The target is a HEAT repeat domain-containing protein, or possibly one domain of it.

Target sequence: MNTDKRDELFDRLQHWFGDSEAANWNEYTTEQVAKGVLGAFTPTQWQRLGETLLSRPEYWQQRCAVSLGELRTPPAIALLKRLLADSPYLDVRIMAIYELDWAEAAIEQRYAPCIQEVMDNLCAEDIEPELHSLLNKAESARL

Starting nanobody (VHH), numbered sequentially along the chain: DVQLQASGGGSVQAGGSLRLSCVASQNISKFILLGWYRQVPGSQRERVALIFLGRTRLAGSVEGRFTISRDNAKNSIYLQMNNLKPEDSAVYYCRAYDSSTYWGQGTQVTVSS

A model of the two together, with the target as the first chain:
């Protein structure tokens, strides 16, 4: 058994996110994972998360997205942008937009098309201010 | 498909409290977004409170006075409203979202001076 503490921290992340969508998830669990687990990640552990995140089940990506948004550090913001651009799940991409907007993250112009794509898949009454706000920010960005 | 029944509205004097309830016909644990919205006649519906899969967010005008919560065992979401003000008077609607949006029928809150 590998006793490297960093490997065990990644296993704790996986334990928190669980193995089924039936697990109870709430604001307390989000804060515990963000501050107690993700906040202690090394660059190697962030890289490992980035390499596996998009292949995880939808519920796992959802729990990851809200935890990344609670943490709001540069590596967390970078992974939220990956979820926005590349997640196969519309609900995860929507969650990434909310979390990026709430974090007041800077966002590059190249993300405007994928934000627009998410909005195009929603009824007009379901498009909330966060989606418009992040789109406008991306469209106005220099990069 | 999913039906939401809102209740708990009524008339109260400024400074009072009310607790709104919204009961779903099915399991609410699957929804990524649960929320309370309010509307005054002639105005757009505005978001008051949101549970977003483990995050809560309140409108600035109600932060510190309102609390949103849920009870999965009872398929219910709640809005605890404290220190109510006349400007909180509105019809309050609950919402649930998971690929589709479901709205409750609304419950009237009236706060008098």
């Amino acid at each position: 058994m590998n006793t490297d503490k960093r490997d065990e921290l990644f296993d704790r992340l996986q334990h928190w996110f669980g193995d089924s969508e039936a697990a109870n998830w709430n604001e307390y669990t989000t804060e515990q994972v963000a501050k107690g687990v993700l906040g202690a990640f090394t660059p190697t552990q962030w890289q490992r998360l980035g390499e596996t995140l998009l292949s995880r089940p939808e519920y796992w990506q959802q729990r990851c997205a809200v935890s990344l948004g609670e943490l709001r550090t540069p590596p967390a913001i970078a992974l939220l942008k990956r979820l926005l651009a590349d997640s196969p799940y519309l609900d995860v991409r929507i969650m990434a937009i909310y979390e990026l907007d709430w974090a007041e993250a800077a966002i590059e112009q190249r993300y405007a098309p994928c934000i627009q794509e998410v909005m195009d898949n929603l009824c007009a009454e379901d498009i909330e201010p966060e989606l418009h706000s992040l789109l406008n920010k991306a469209e106005s960005a220099r990069l | 498909d999913v039906q939401l029944q809102a209740s708990g509205g009524g008339s109260v004097q400024a400074g009072g409290s009310l607790r709104l309830s919204c009961v779903a016909s099915q399991n609410i644990s699957k929804f990524i977004l649960l929320g309370w919205y309010r509307q005054v006649p002639g105005s757009q519906r505005e978001r008051v409170a949101l549970i977003f899969l483990g995050r809560t967010r309140l409108a600035g005008s109600v932060e510190g006075r309102f609390t949103i919560s849920r009870d999965n065992a009872k398929n219910s979401i709640y809005l605890q409203m404290n220190n109510l003000k006349p400007e909180d008077s509105a019809v309050y609607y609950c919402r649930a979202y998971d690929s589709s949006t479901y709205w409750g029928q609304g419950t009237q809150v009236t706060v008098s001076s």

Every structure and every effect on binding described here is a computed prediction, not a measurement.

## Candidate 1: L53G

The modeled complex suggests that L53G tightens binding relative to the starting design. In CDR2, L53 lies against target residues Q62, V66 and M95, whereas glycine only grazes W25, T30, V66 and M95. The binder also loses the packing of F52 on target V66 and of T56 on target E27. Lost contacts do not explain a gain, though glycine may let the loop settle more comfortably. L53G enters the baseline.

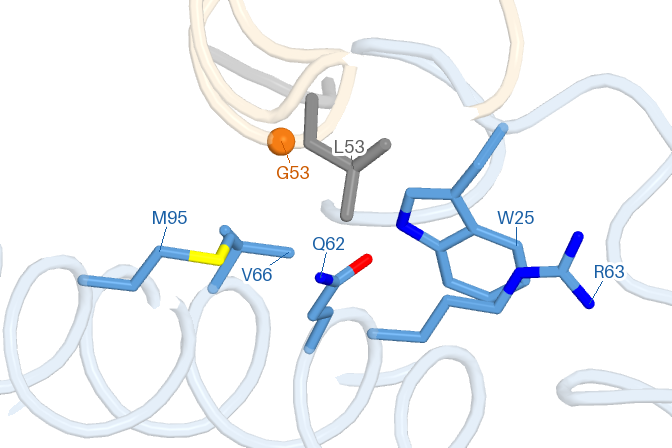
L53G near target W25, Q62, V66 and M95, with the old side chain gray, the new one orange and target residues blue. In every panel, a dashed line is a polar contact in that particular model; a bond that most other predictions lack is treated as absent in the text.

## Candidate 2: I32V

I32V is likely detrimental to binding, relative to the baseline. I32, in CDR1, rests on target D91, I94 and M95. Valine, shorter by a carbon, keeps only M95. Although binder F52 regains target V66, the extra reach of isoleucine seems to matter more, and I32 stays.

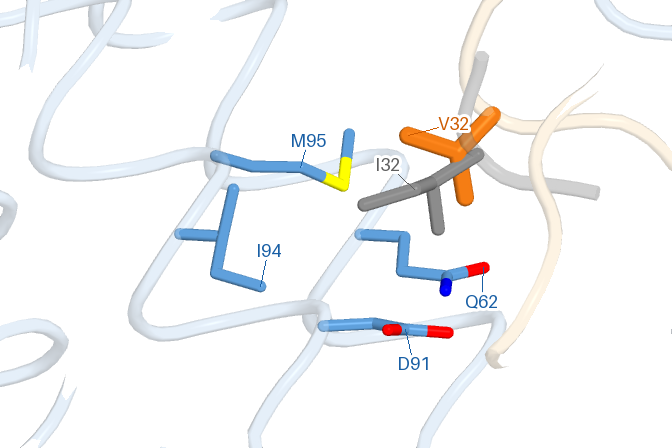
I32V beside target D91, I94 and M95.

## Candidate 3: I32V and L33Y

Carrying I32V and L33Y, the modeled complex appears less stable than the baseline. V32 reaches target D91 and M95 but again misses I94. Next door in CDR1, tyrosine packs against target Y98, where leucine only brushes Y98 and E128. I32V is unfavorable alone, so this shows only that L33Y does not rescue it. Neither substitution is kept.

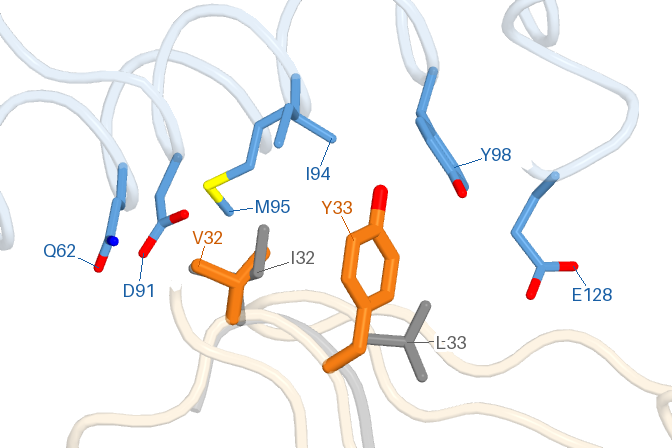
I32V and L33Y with target D91, I94, M95, Y98 and E128.

## Candidate 4: S29Y and R55H

Together, S29Y and R55H sharply weaken predicted affinity compared with the baseline. S29, in CDR1, has no consistent target contact, and tyrosine merely skims target A22, A23 and N24. R55, in CDR2, leans on target T30 and forms salt bridges with E70 and E99. Histidine hydrogen-bonds to those glutamates and the V66 backbone and packs against E70 and W102, but the salt bridges are gone.

A mostly neutral histidine plausibly suits this acidic patch less well than arginine, although its effect cannot be separated from that of S29Y. Both are dropped.

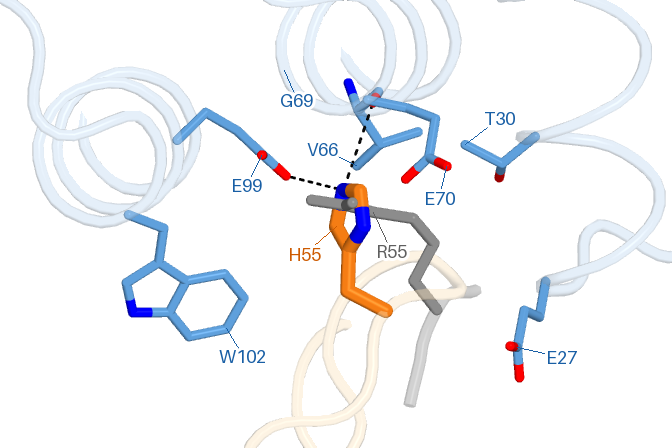
R55H among target T30, V66, E70, E99 and W102.

## Candidate 5: F52Y and G54I

For the variant with F52Y and G54I, both in CDR2, predicted binding strength falls far below the baseline. F52 sits against target M95, Y98 and W102. Tyrosine keeps these, packs on E99, and hydrogen-bonds to E99 and the M95 backbone. Isoleucine presses on target E27 and E70, where G54 lightly touches W25, N26 and E27.

Elsewhere, binder Y97 gains target D91, binder R57 moves away from target R72, and framework R70 loses its hydrogen bond to the target's W25 backbone. The added bulk may displace the loop, but neither substitution is isolated. The baseline stands.

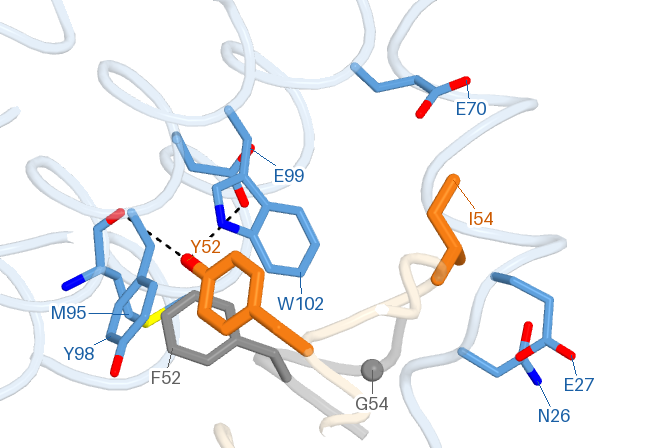
F52Y and G54I with target E27, E70, M95, Y98, E99 and W102.

## Candidate 6: R57L

The modeled complex suggests that R57L greatly loosens binding versus the baseline. R57, in CDR2, lies on target W102, close to the like charge of target R72. Leucine removes that potential repulsion and still touches W102, so the contacts do not account for the loss. Arginine's flat guanidinium group may be a better partner for the tryptophan ring. R57 stays.

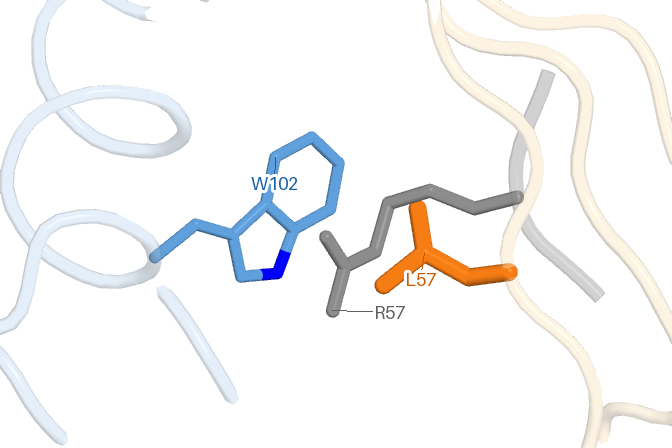
R57L beside target W102.

## Candidate 7: F52E

F52E is likely very detrimental to binding, relative to the baseline. The phenyl ring fits against target M95, Y98 and W102, while the glutamate variant yields no reliable binding pose, so its contacts cannot be described. A carboxylate is probably ill suited to a largely nonpolar surface bordered by target E99. The substitution is discarded.

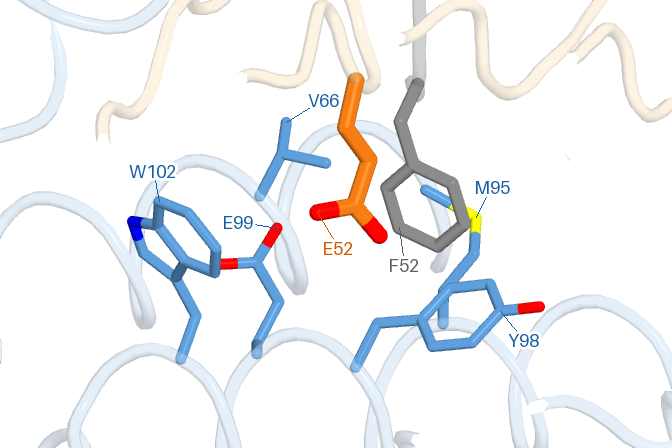
F52E with target V66, M95, Y98, E99 and W102.

## Candidate 8: F52S and R95E

Carrying F52S and R95E, the modeled complex appears much less stable than the baseline. Serine gives up the ring's packing and only grazes target V66, M95, E99 and W102. In CDR3, R95 forms salt bridges with target D126 and E128, and glutamate replaces them with a negative charge near E128.

Binder Y97 shifts from target I94 toward D126 and E128, framework Y37 stops packing on E128, and binder S99 loses its backbone hydrogen bond to target D91. Either substitution could be costly, and neither is carried forward.

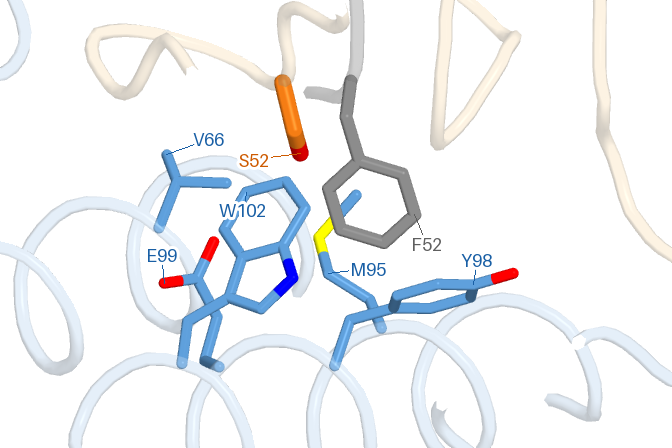
F52S with target V66, M95, Y98, E99 and W102.

## Candidate 9: S99L

S99L weakens predicted affinity compared with the baseline. The backbone of S99, in CDR3, hydrogen-bonds to target D91. Leucine instead packs against target L90 and D91, while binder G54 gains a backbone hydrogen bond to target T30 and binder Y97 meets target D126. These additions apparently do not repay the lost bond to D91, so S99 stays.

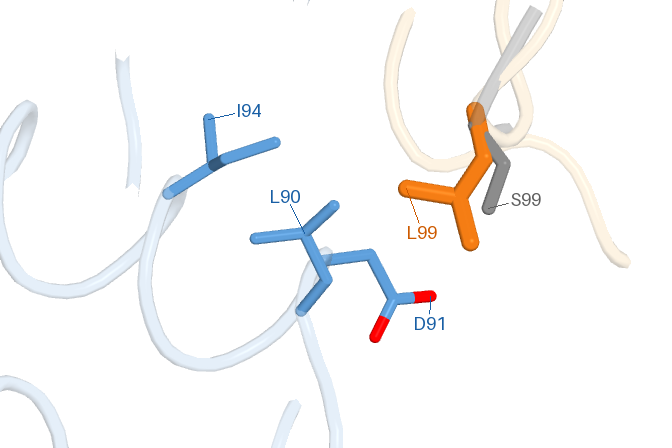
S99L near target L90, D91 and I94.

## Candidate 10: T101I

For the T101I variant, predicted binding strength drops steeply from the baseline. T101, in CDR3, hydrogen-bonds to target D126. Isoleucine has no hydroxyl to offer, and the model cannot place this variant on the target with confidence. The aspartate probably needs a polar partner here. T101I is not adopted.

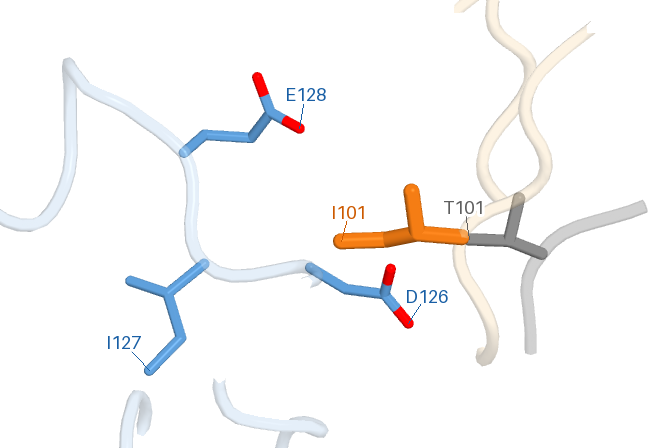
T101I near target D126, I127 and E128.

## Candidate 11: I32L and R55K

The modeled complex suggests that I32L with R55K binds much more loosely than the baseline. L32 touches target D91, I94 and M95, just as isoleucine does. K55 keeps the salt bridges to target E70 and E99, and trades T30 for packing on V66, E70 and E99 and a hydrogen bond to the V66 backbone. Binder Y97 loses target I94.

These modest changes do not readily explain so large a drop. Exact side-chain shape may matter at either position, and both substitutions are left out.

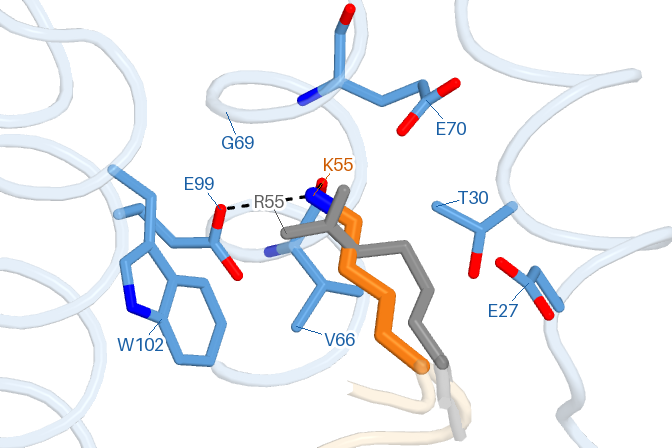
R55K among target T30, V66, E70, E99 and W102.

## Candidate 12: R57K and S99G

R57K with S99G is likely highly detrimental to binding, relative to the baseline. Lysine still rests on target W102 and is no longer close to target R72. Glycine loses the backbone hydrogen bond to target D91, and binder R55 gains contact with target V66. Both positions also suffer when changed alone to leucine, so either could be responsible. The baseline is unchanged.

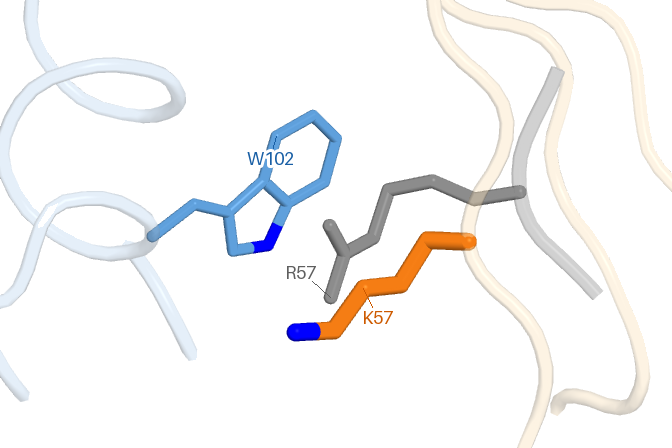
R57K beside target W102.

## Candidate 13: R57E

Carrying R57E, the modeled complex appears less stable than the baseline. Glutamate stays against target W102 and ends the like-charge pairing with target R72. The loss is smaller than with leucine, perhaps because a negative charge is tolerated near R72. Every replacement tried still touches W102, which points to something specific to arginine rather than contact alone. R57 is retained.

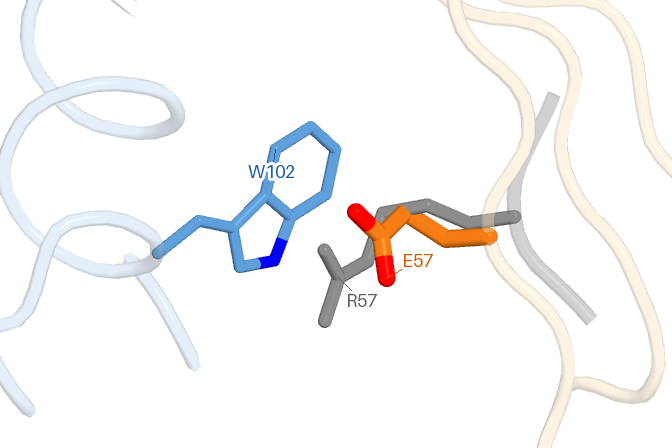
R57E beside target W102.

## Candidate 14: L33M

L33M improves predicted affinity over the baseline. Where leucine makes only glancing contact with target Y98 and E128, methionine packs against Y98, and binder F52 regains target V66. A flexible, sulfur-containing side chain plausibly fits the aromatic ring well. Tyrosine also reaches Y98 but is tested only alongside I32V, so the two cannot be compared fairly. L33M joins L53G in the baseline.

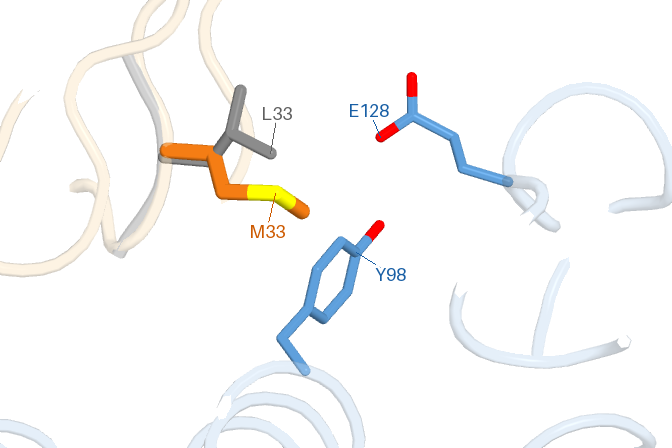
L33M with target Y98 and E128.

## Candidate 15: D98K and T101S

For the variant with D98K and T101S, both in CDR3, predicted binding strength grows relative to the baseline. D98 sits at the edge of target D91, while lysine lightly touches target E58, Q62 and D91. It forms no salt bridge, but a positive charge should suit these acidic surroundings. Serine preserves the hydrogen bond to target D126, and binder Y97 gains packing on D126. The credit cannot be divided, and both substitutions are kept.

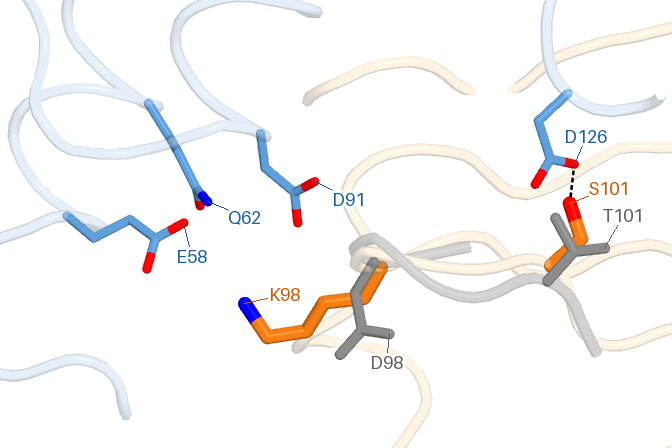
D98K and T101S with target E58, Q62, D91 and D126.

## Best design

The best design carries L33M, L53G, D98K and T101S. It is predicted to bind far better than the starting nanobody, with a confidently modeled interface.

Final sequence: DVQLQASGGGSVQAGGSLRLSCVASQNISKFIMLGWYRQVPGSQRERVALIFGGRTRLAGSVEGRFTISRDNAKNSIYLQMNNLKPEDSAVYYCRAYKSSSYWGQGTQVTVSS

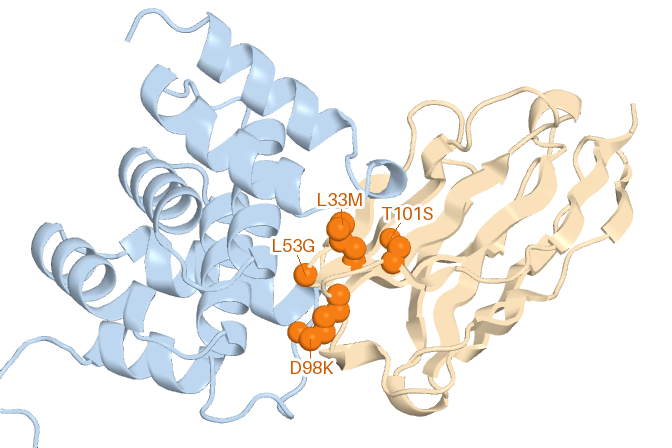
The whole final complex, with the target pale blue, the binder pale orange and side chains that differ from the start as orange spheres.

## What the target wants

The predictions favor nonpolar packing on the target's helical face of V66, I94, M95, Y98 and W102. On the binder, that means phenylalanine at 52, isoleucine at 32, methionine at 33 and arginine at 57 against W102, with L50 and Y97 also contributing contacts.

Around this core, the favored design meets acidic residues with positive charges and hydrogen-bond donors. Binder R55 pairs with target E70 and E99, R95 with D126 and E128, and framework R47 with E128 and E130. A small hydroxyl side chain at binder position 101 serves target D126, and S99 serves D91. Glycine is preferred to leucine at 53, and lysine at 98 is favored in combination with T101S.

The predictions argue against shortening I32, putting an acid at 52, replacing R57, or placing large nonpolar side chains at 99 or 101. Changes at 54, 55 and 95 fare poorly too, though only ever in pairs. Extra contacts and seemingly conservative swaps are no guarantee of better predicted binding.